Designing a minibinder against an AcrR family regulator

The most distinctive residue at this site is an isoleucine that offers a greasy knob beside a helix studded with charged and aliphatic side chains. It belongs to the target, an AcrR family DNA-binding transcriptional regulator from Bacteroidota. All structures and binding effects here are computed, and none has been tested at the bench.

Target sequence: MTGLNKKEAIFNVVLELIVKHDLHSILMSDVAKHADVTAETIYHYFRNKDELIHALFVRHKERMNEILFKNDDSGRLFKDRFRIFYLLLFNHYTDNKNEFIFLEQFVNSQFVNTISRADLQKLDQPVYDFIRKAVFTQVLRDISPKILISMIMGSAYALVRLQLSREYNISISELETAFMVCWDGIKRI

Starting binder: MIFSNLSKEELKELLKDIKKEHKKDPDYDEESLKDFLKVIVSLYADANGGDDFDDIVEEILSA

Structure prediction before any mutation:
């Protein structure tokens, strides 16, 4: 197993373990055991649990940025680009519940304090620029891009929670309607 | 999840419904609908395996 494969195996084990355990209770020894690596090997890649969880979050943010923007076409109207953004965001987390569970546990944990504001800003920059440009070009309401992002991501994450709860099965038609509700709330009047 | 276990016929009905809803949008643009349908078909293919779904998008757009 190559070094990149070993790091990914370790990350995937953390994502598997958080389904049944919270981030605080996960032990480096359990991660190594489930990843089929020695304790020496896991500590070679990550000096401690804080470093492992921090690296997983960075990987998560970089992965989300790629998913959301790899095929974004800046030549299209913003509304249409945002429609695809909303679909990709919802679909990814409903297909990868372990990543969503990780995101929500991380942001509500002490591990969030391991990330400097500058580093978090860098990780958030693609989404921030996407929204800020739409505010600047008067497509979206003239309010803080951070507020708009909070409303957008909050609405999408609420739908992900509903789908993952198994209380309700969201159809694609209902997701389109939810998108339109979000759009009507954020578009410039 | 949204696309898991859908038959090809169910996918086509879904795409027809999406086209119908997008045409109600006063900002409707056929090229943007095409892009969106291609994204949906790509997500379906990832969930169920396979390829050659471009025919489906063209079929839906031409109907």
């Amino acid at each position: 197993m190559t070094g990149l494969n070993k790091k990914e195996a370790i990350f995937n084990v953390v994502l598997e373990l958080i389904v049944k355990h919270d981030l605080h209770s996960i032990l480096m020894s359990d991660v190594a055991k489930h990843a089929d690596v020695t304790a020496e090997t896991i500590y070679h890649y990550f000096r401690n649990k804080d470093e492992l969880i921090h690296a997983l979050f960075v990987r998560h943010k970089e992965r989300m940025n790629e998913i959301l923007f790899k095929n974004d076409d800046s030549g299209r109207l913003f509304k249409d680009r945002f429609r695809i953004f909303y679909l990709l965001l919802f679909n990814h987390y409903t297909d990868n519940k372990n990543e969503f569970i990780f995101l929500e546990q991380f942001v509500n944990s002490q591990f969030v304090n391991t990330i400097s504001r500058a580093d978090l800003q860098k990780l958030d920059q693609p989404v921030y620029d996407f929204i800020r440009k739409a505010v600047f070009t008067q497509v979206l309401r003239d309010i803080s891009p951070k507020i708009l992002i909070s409303m957008i991501m909050g609405s999408a994450y609420a739908l992900v929670r509903l789908q993952l709860s198994r209380e309700y099965n969201i159809s694609i038609s209902e997701l389109e309607t939810a998108f339109m509700v979000c759009w009507d709330g954020i578009k410039r009047i | 999840m949204i696309f898991s276990n859908l038959s090809k016929e169910e996918l086509k009905e879904l795409l027809k419904d999406i086209k119908k809803e997008h045409k109600k949008d006063p900002d409707y643009d056929e090229e943007s609908l095409k892009d969106f349908l291609k994204v949906i078909v790509s997500l379906y293919a990832d969930a169920n395996g396979g390829d050659d779904f471009d025919d489906i998008v063209e079929e839906i757009l031409s109907a």

The binder has 63 residues, so any higher number below belongs to the target. Initially, the binder's N-terminal loop and first helix gather around that isoleucine, I172. Its acidic middle loop faces K79 and R83, and its second helix lays F36, V39 and L43 along I84 and L87. Each design is built on the current lead, meaning the best so far.

I'd call S32D/F36L/V39A neutral for predicted binding, so the starting binder remains the current lead. Position 32 trades its hydrogen bond to D80 for contact with L77, L36 no longer reaches L87 or E176, and A39 only grazes the target. The binder shifts, and new contacts such as L6 with I172 may offset the losses.

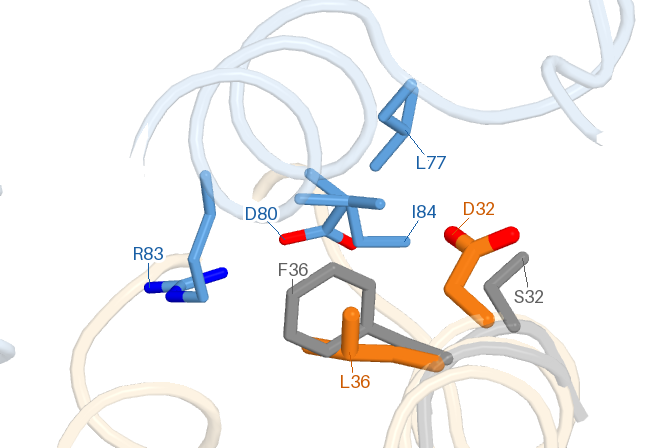
F36L and S32D near target L77, D80, R83 and I84, with the old binder laid onto the new pose, old side chains gray, new ones orange and target residues blue. Each close-up shows one of several predicted models, with close polar atoms joined by dashes; the description keeps to bonds found in a majority of the models.

Grafting L14F/S32I/L43M onto the current lead loosens its predicted grip. F14 adds contact with E176, but I32 cannot hydrogen-bond to D80, and M43 leaves L87 and N91 for L88. The binder also shifts, separating I18 from I172 and H22 from R83.

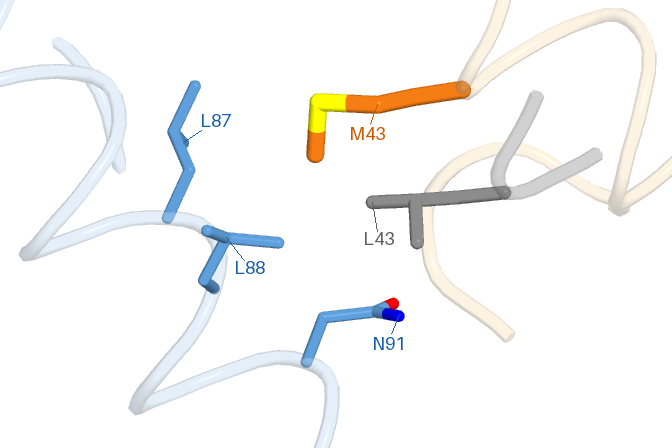
L43M beside target L87, L88 and N91.

If M1N/E31D/F36H is introduced, the computed verdict is impaired binding. N1 still hydrogen-bonds to D95 and D31 rests against R76, but H36 keeps only R83, giving up I84, L87 and E176. A smaller, polar ring probably covers this hydrophobic patch poorly.

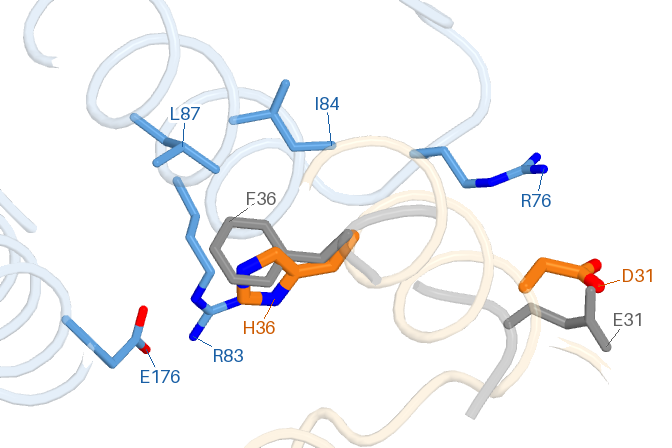
F36H and E31D with target R76, R83, I84, L87 and E176.

Were the binder to take on D27E/S32L, the expected result would be a large loss of binding. Beforehand, D27 pairs with K79 and S32 hydrogen-bonds to D80. The mutant cannot be placed reliably on the target, so crowding by the leucine is only a guess.

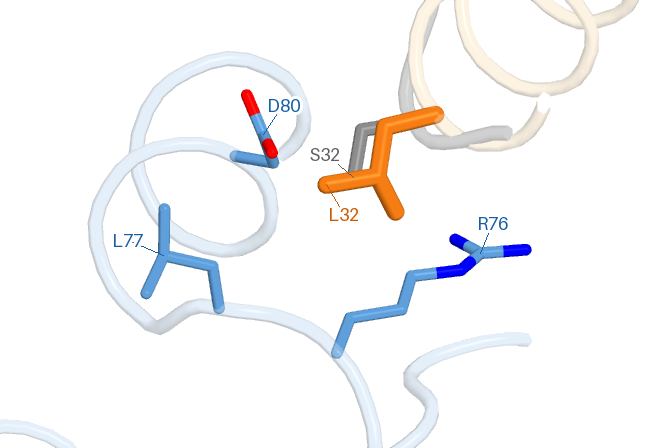
S32L near target R76, L77 and D80.

The binder bearing E21S/F36Y is predicted to outperform the current lead, and replaces it. Y36 keeps an aromatic ring against R83 and L87 while adding a hydrogen bond to E176. S21 brushes E176, whereas E21 has no stable partner. Both the new hydroxyl bond and the removal of a negative charge near E176 could help.

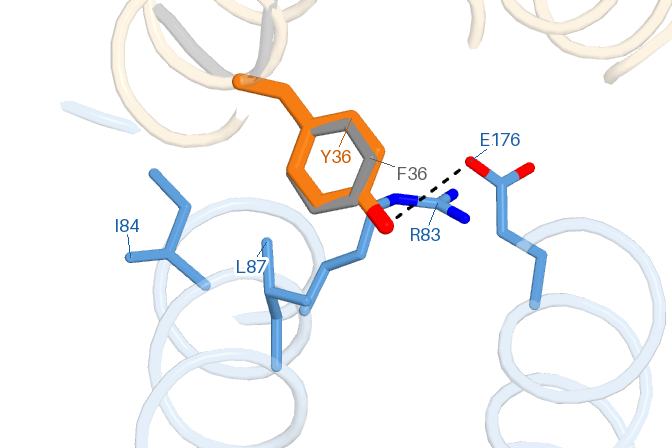
F36Y among target R83, I84, L87 and E176.

Computationally, the binder carrying I2L/L14I binds more favorably than the current lead, so both mutations are kept. Position 2 still sits against F90 and I172, and position 14 against I172. These isomer swaps may refine the fit, but the unchanged partners don't explain the gain.

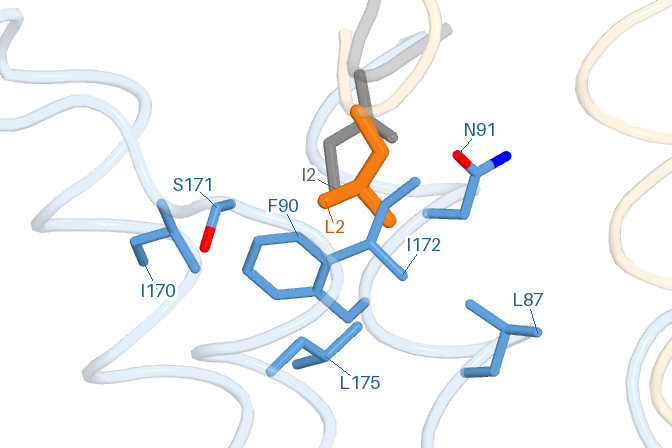
I2L with target F90, I172 and their neighbors.

I'd call Y36H/V39Y/L43R a heavy loser for predicted binding. The outgoing residues cover I84, L87 and L88, and no trustworthy complex emerges for the mutant. Shrinking the ring, enlarging the valine and putting a charge against leucines plausibly spoils that hydrophobic face.

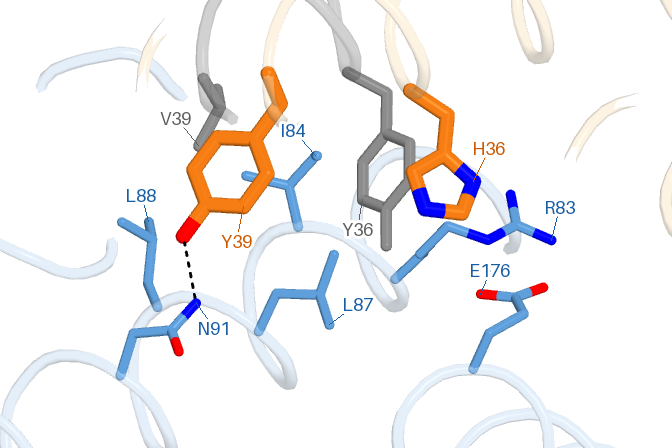
Y36H and V39Y facing target R83, I84, L87, L88 and E176.

Grafting E31M/V39D onto the current lead greatly loosens its modeled grip. M31 loses a faint contact with R76. D39 forms a salt bridge to R76 but gives up L88 and holds a carboxylate against I84. Stripping water from that charge may cost more than the bridge repays.

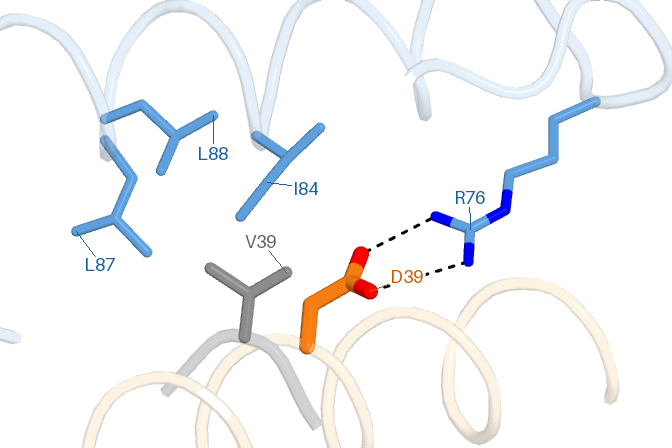
V39D with target R76, I84, L87 and L88.

If H22Y/D27N/Y36M is introduced, the prediction is weaker binding. Y22 and M36 both stay against R83, and M36 covers I84 and L87, but both positions lose their hydrogen bonds to E176. N27 also drops a light contact with K79. I infer that packing alone doesn't replace those polar bonds.

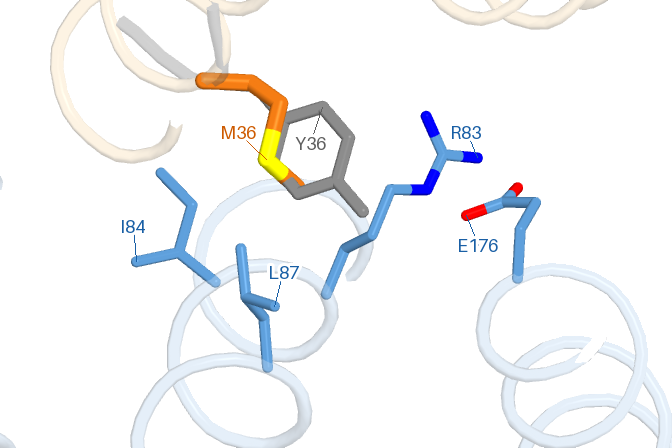
Y36M beside target R83, I84, L87 and E176.

Were the binder to take on M1S/D35K, predicted binding would hardly change, and the current lead stays. S1 keeps a hydrogen bond to D95 without methionine's packing against T94 and Q163. K35 gives up the R76 salt bridge but escapes repulsion from D73, touches I84 and bonds to the N71 backbone, which looks like an even trade.

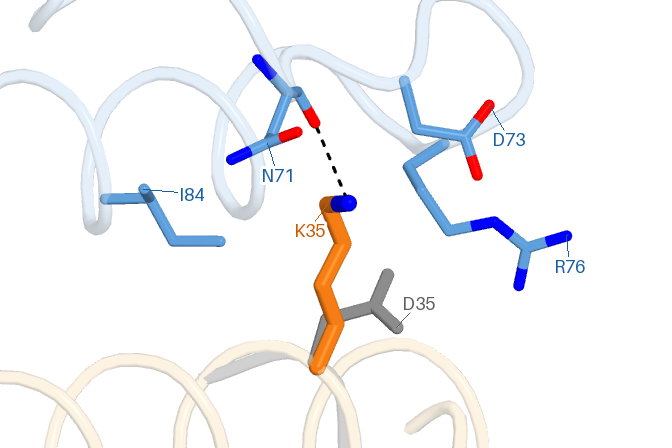
D35K among target N71, D73, R76 and I84.

The binder bearing M1G/E31A is expected to perform like the current lead, and isn't kept. G1 loses the methionine packing yet bonds to D95 through its backbone, which needs no side chain. A31 skims R76 much as glutamate does.

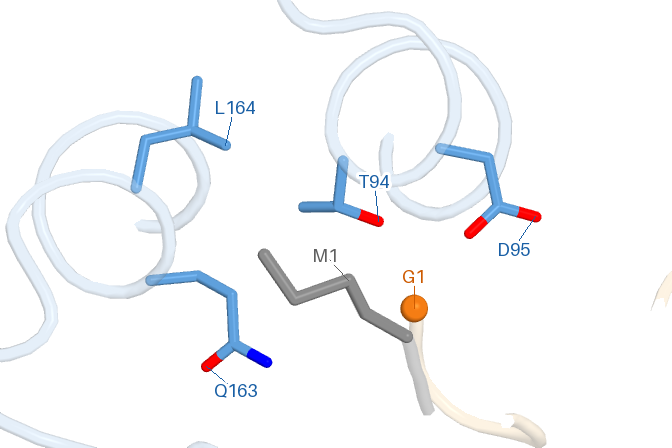
M1G near target T94, D95, Q163 and L164.

Computationally, the binder carrying M1G/S32G/I40V binds better than the current lead and takes its place. G1 retains the D95 bond, G32 gives up the D80 bond, and position 40 goes from grazing L87 to resting on I172, as I14 eases away from it. D29 now meets L77, and E31 pairs with R76. Smaller side chains may let the second helix settle differently. Since M1G also appears in the preceding neutral design, I suspect S32G or I40V, though neither is isolated.

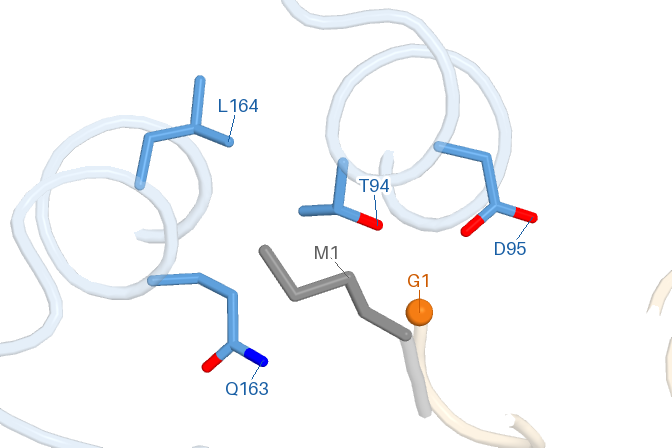
M1G in this design, with target T94, D95, Q163 and L164.

I'd call L2V/D35S/V39L a big loser for modeled binding. V2 keeps F90 and I172, while S35 forfeits the R76 salt bridge. L39 adds L87, but V40 leaves I172 and D29 leaves L77, so extra bulk at 39 may unseat the helix.

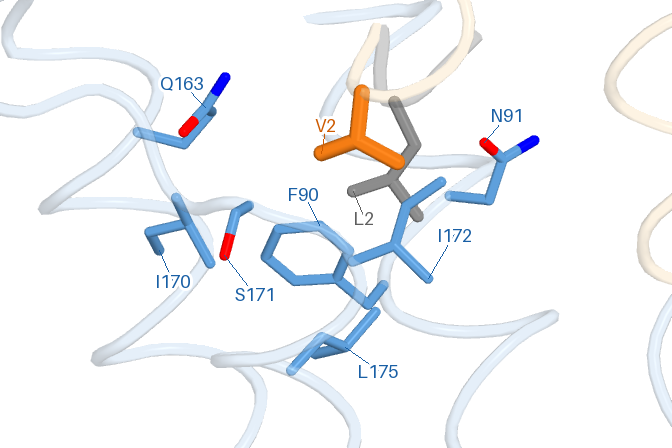
L2V with target F90, I172 and surrounding residues.

Grafting F3M/I14R onto the current lead leaves its predicted grip about the same, so neither mutation is kept. M3 withdraws to the edge of I172, while R14 lies against it more fully than I14 does, presumably through its aliphatic stem. The changes may cancel.

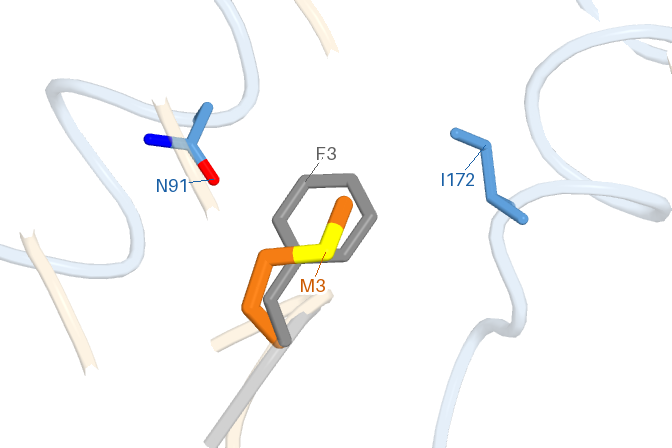
F3M next to target N91 and I172.

If S21E/L43I is introduced, the expected verdict is poorer binding. E21 loses serine's light touch on E176, I43 keeps L87 and N91 but misses L88, and V40 comes off I172. The restored negative charge or isoleucine's branching near the backbone could be responsible.

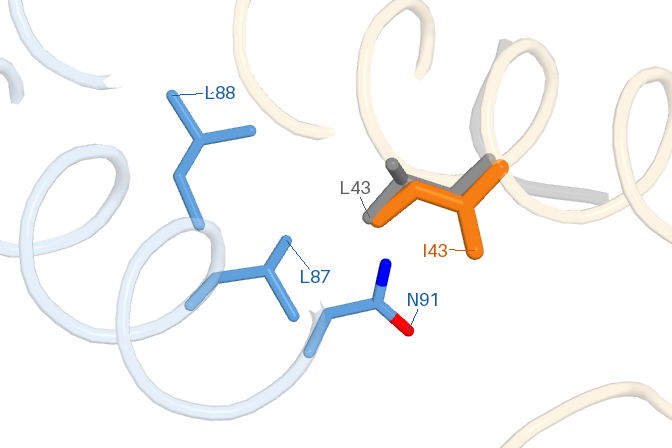
L43I against target L87, L88 and N91.

Were the binder to take on S7T/E31A, there would be no real change in computed binding, and the current lead stands. Position 7 has no lasting target contact either way. A31 still touches R76 without the salt bridge, suggesting that this ion pair contributes little.

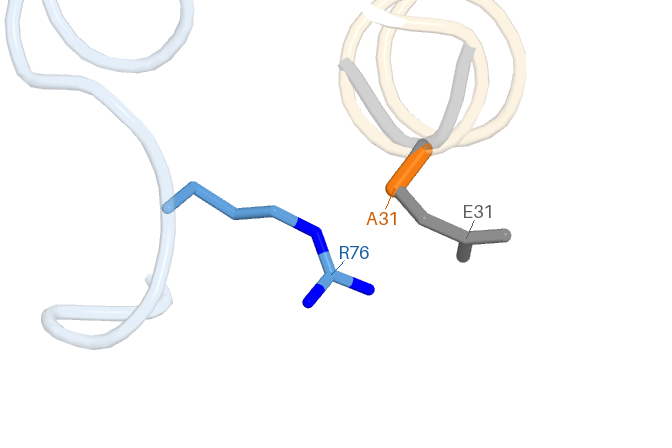
E31A beside target R76.

The binder bearing L2M/D25S/D35E is predicted to underperform the current lead. M2 adds L175 and E35 keeps the bridge to R76, but S25 loses the bridges to K79 and R83, and E31 loses its own to R76. Removing the charge at 25 is my main suspect.

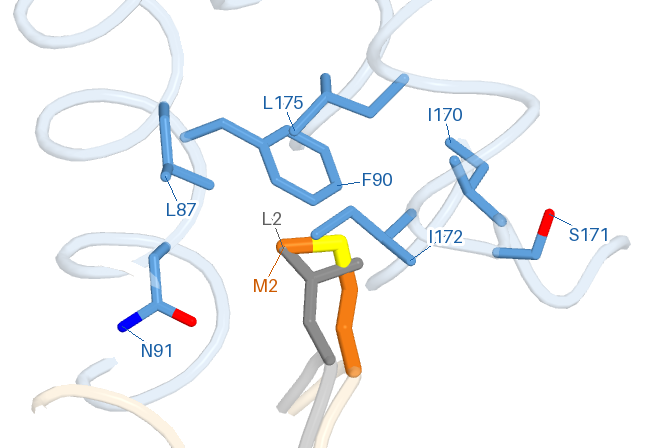
L2M with target F90, I172, L175 and nearby residues.

The best design overall carries M1G/I2L/L14I/E21S/S32G/F36Y/I40V. It is predicted to bind far better than the start, with a confidently modeled interface.

Final binder: GLFSNLSKEELKEILKDIKKSHKKDPDYDEEGLKDYLKVVVSLYADANGGDDFDDIVEEILSA

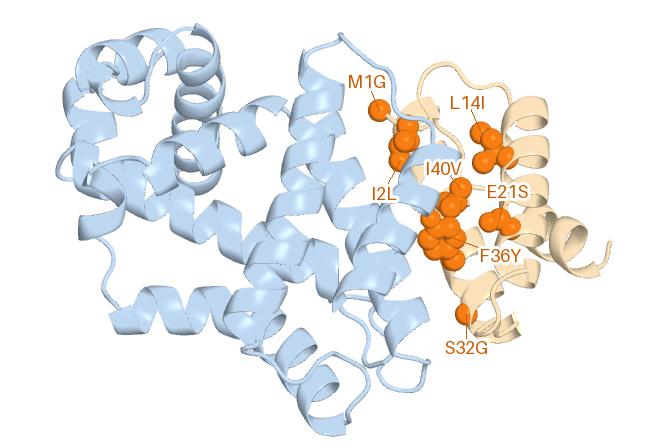
The final complex, with the target pale blue, the binder pale orange and side chains that differ from the start as orange spheres.

Because the mutations come in groups, single-position preferences are inferences. The predictions favor a closely fitted hydrophobic face: L2 against F90 and I172, F3 and V40 on I172, a compact V39 on I84 and L88, and L43 spanning L87, L88 and N91. They favor tyrosine at 36, covering R83 and L87 and joining H22 in hydrogen-bonding to E176. At the rim, they favor an acidic D25 facing K79 and R83, with small residues at 21 and 32. Position 1 seems to need only its backbone, and 31 tolerates alanine. They disfavor bulky aliphatic residues at 32, histidine or methionine at 36, added bulk or charge at 39, and methionine, isoleucine or arginine at 43.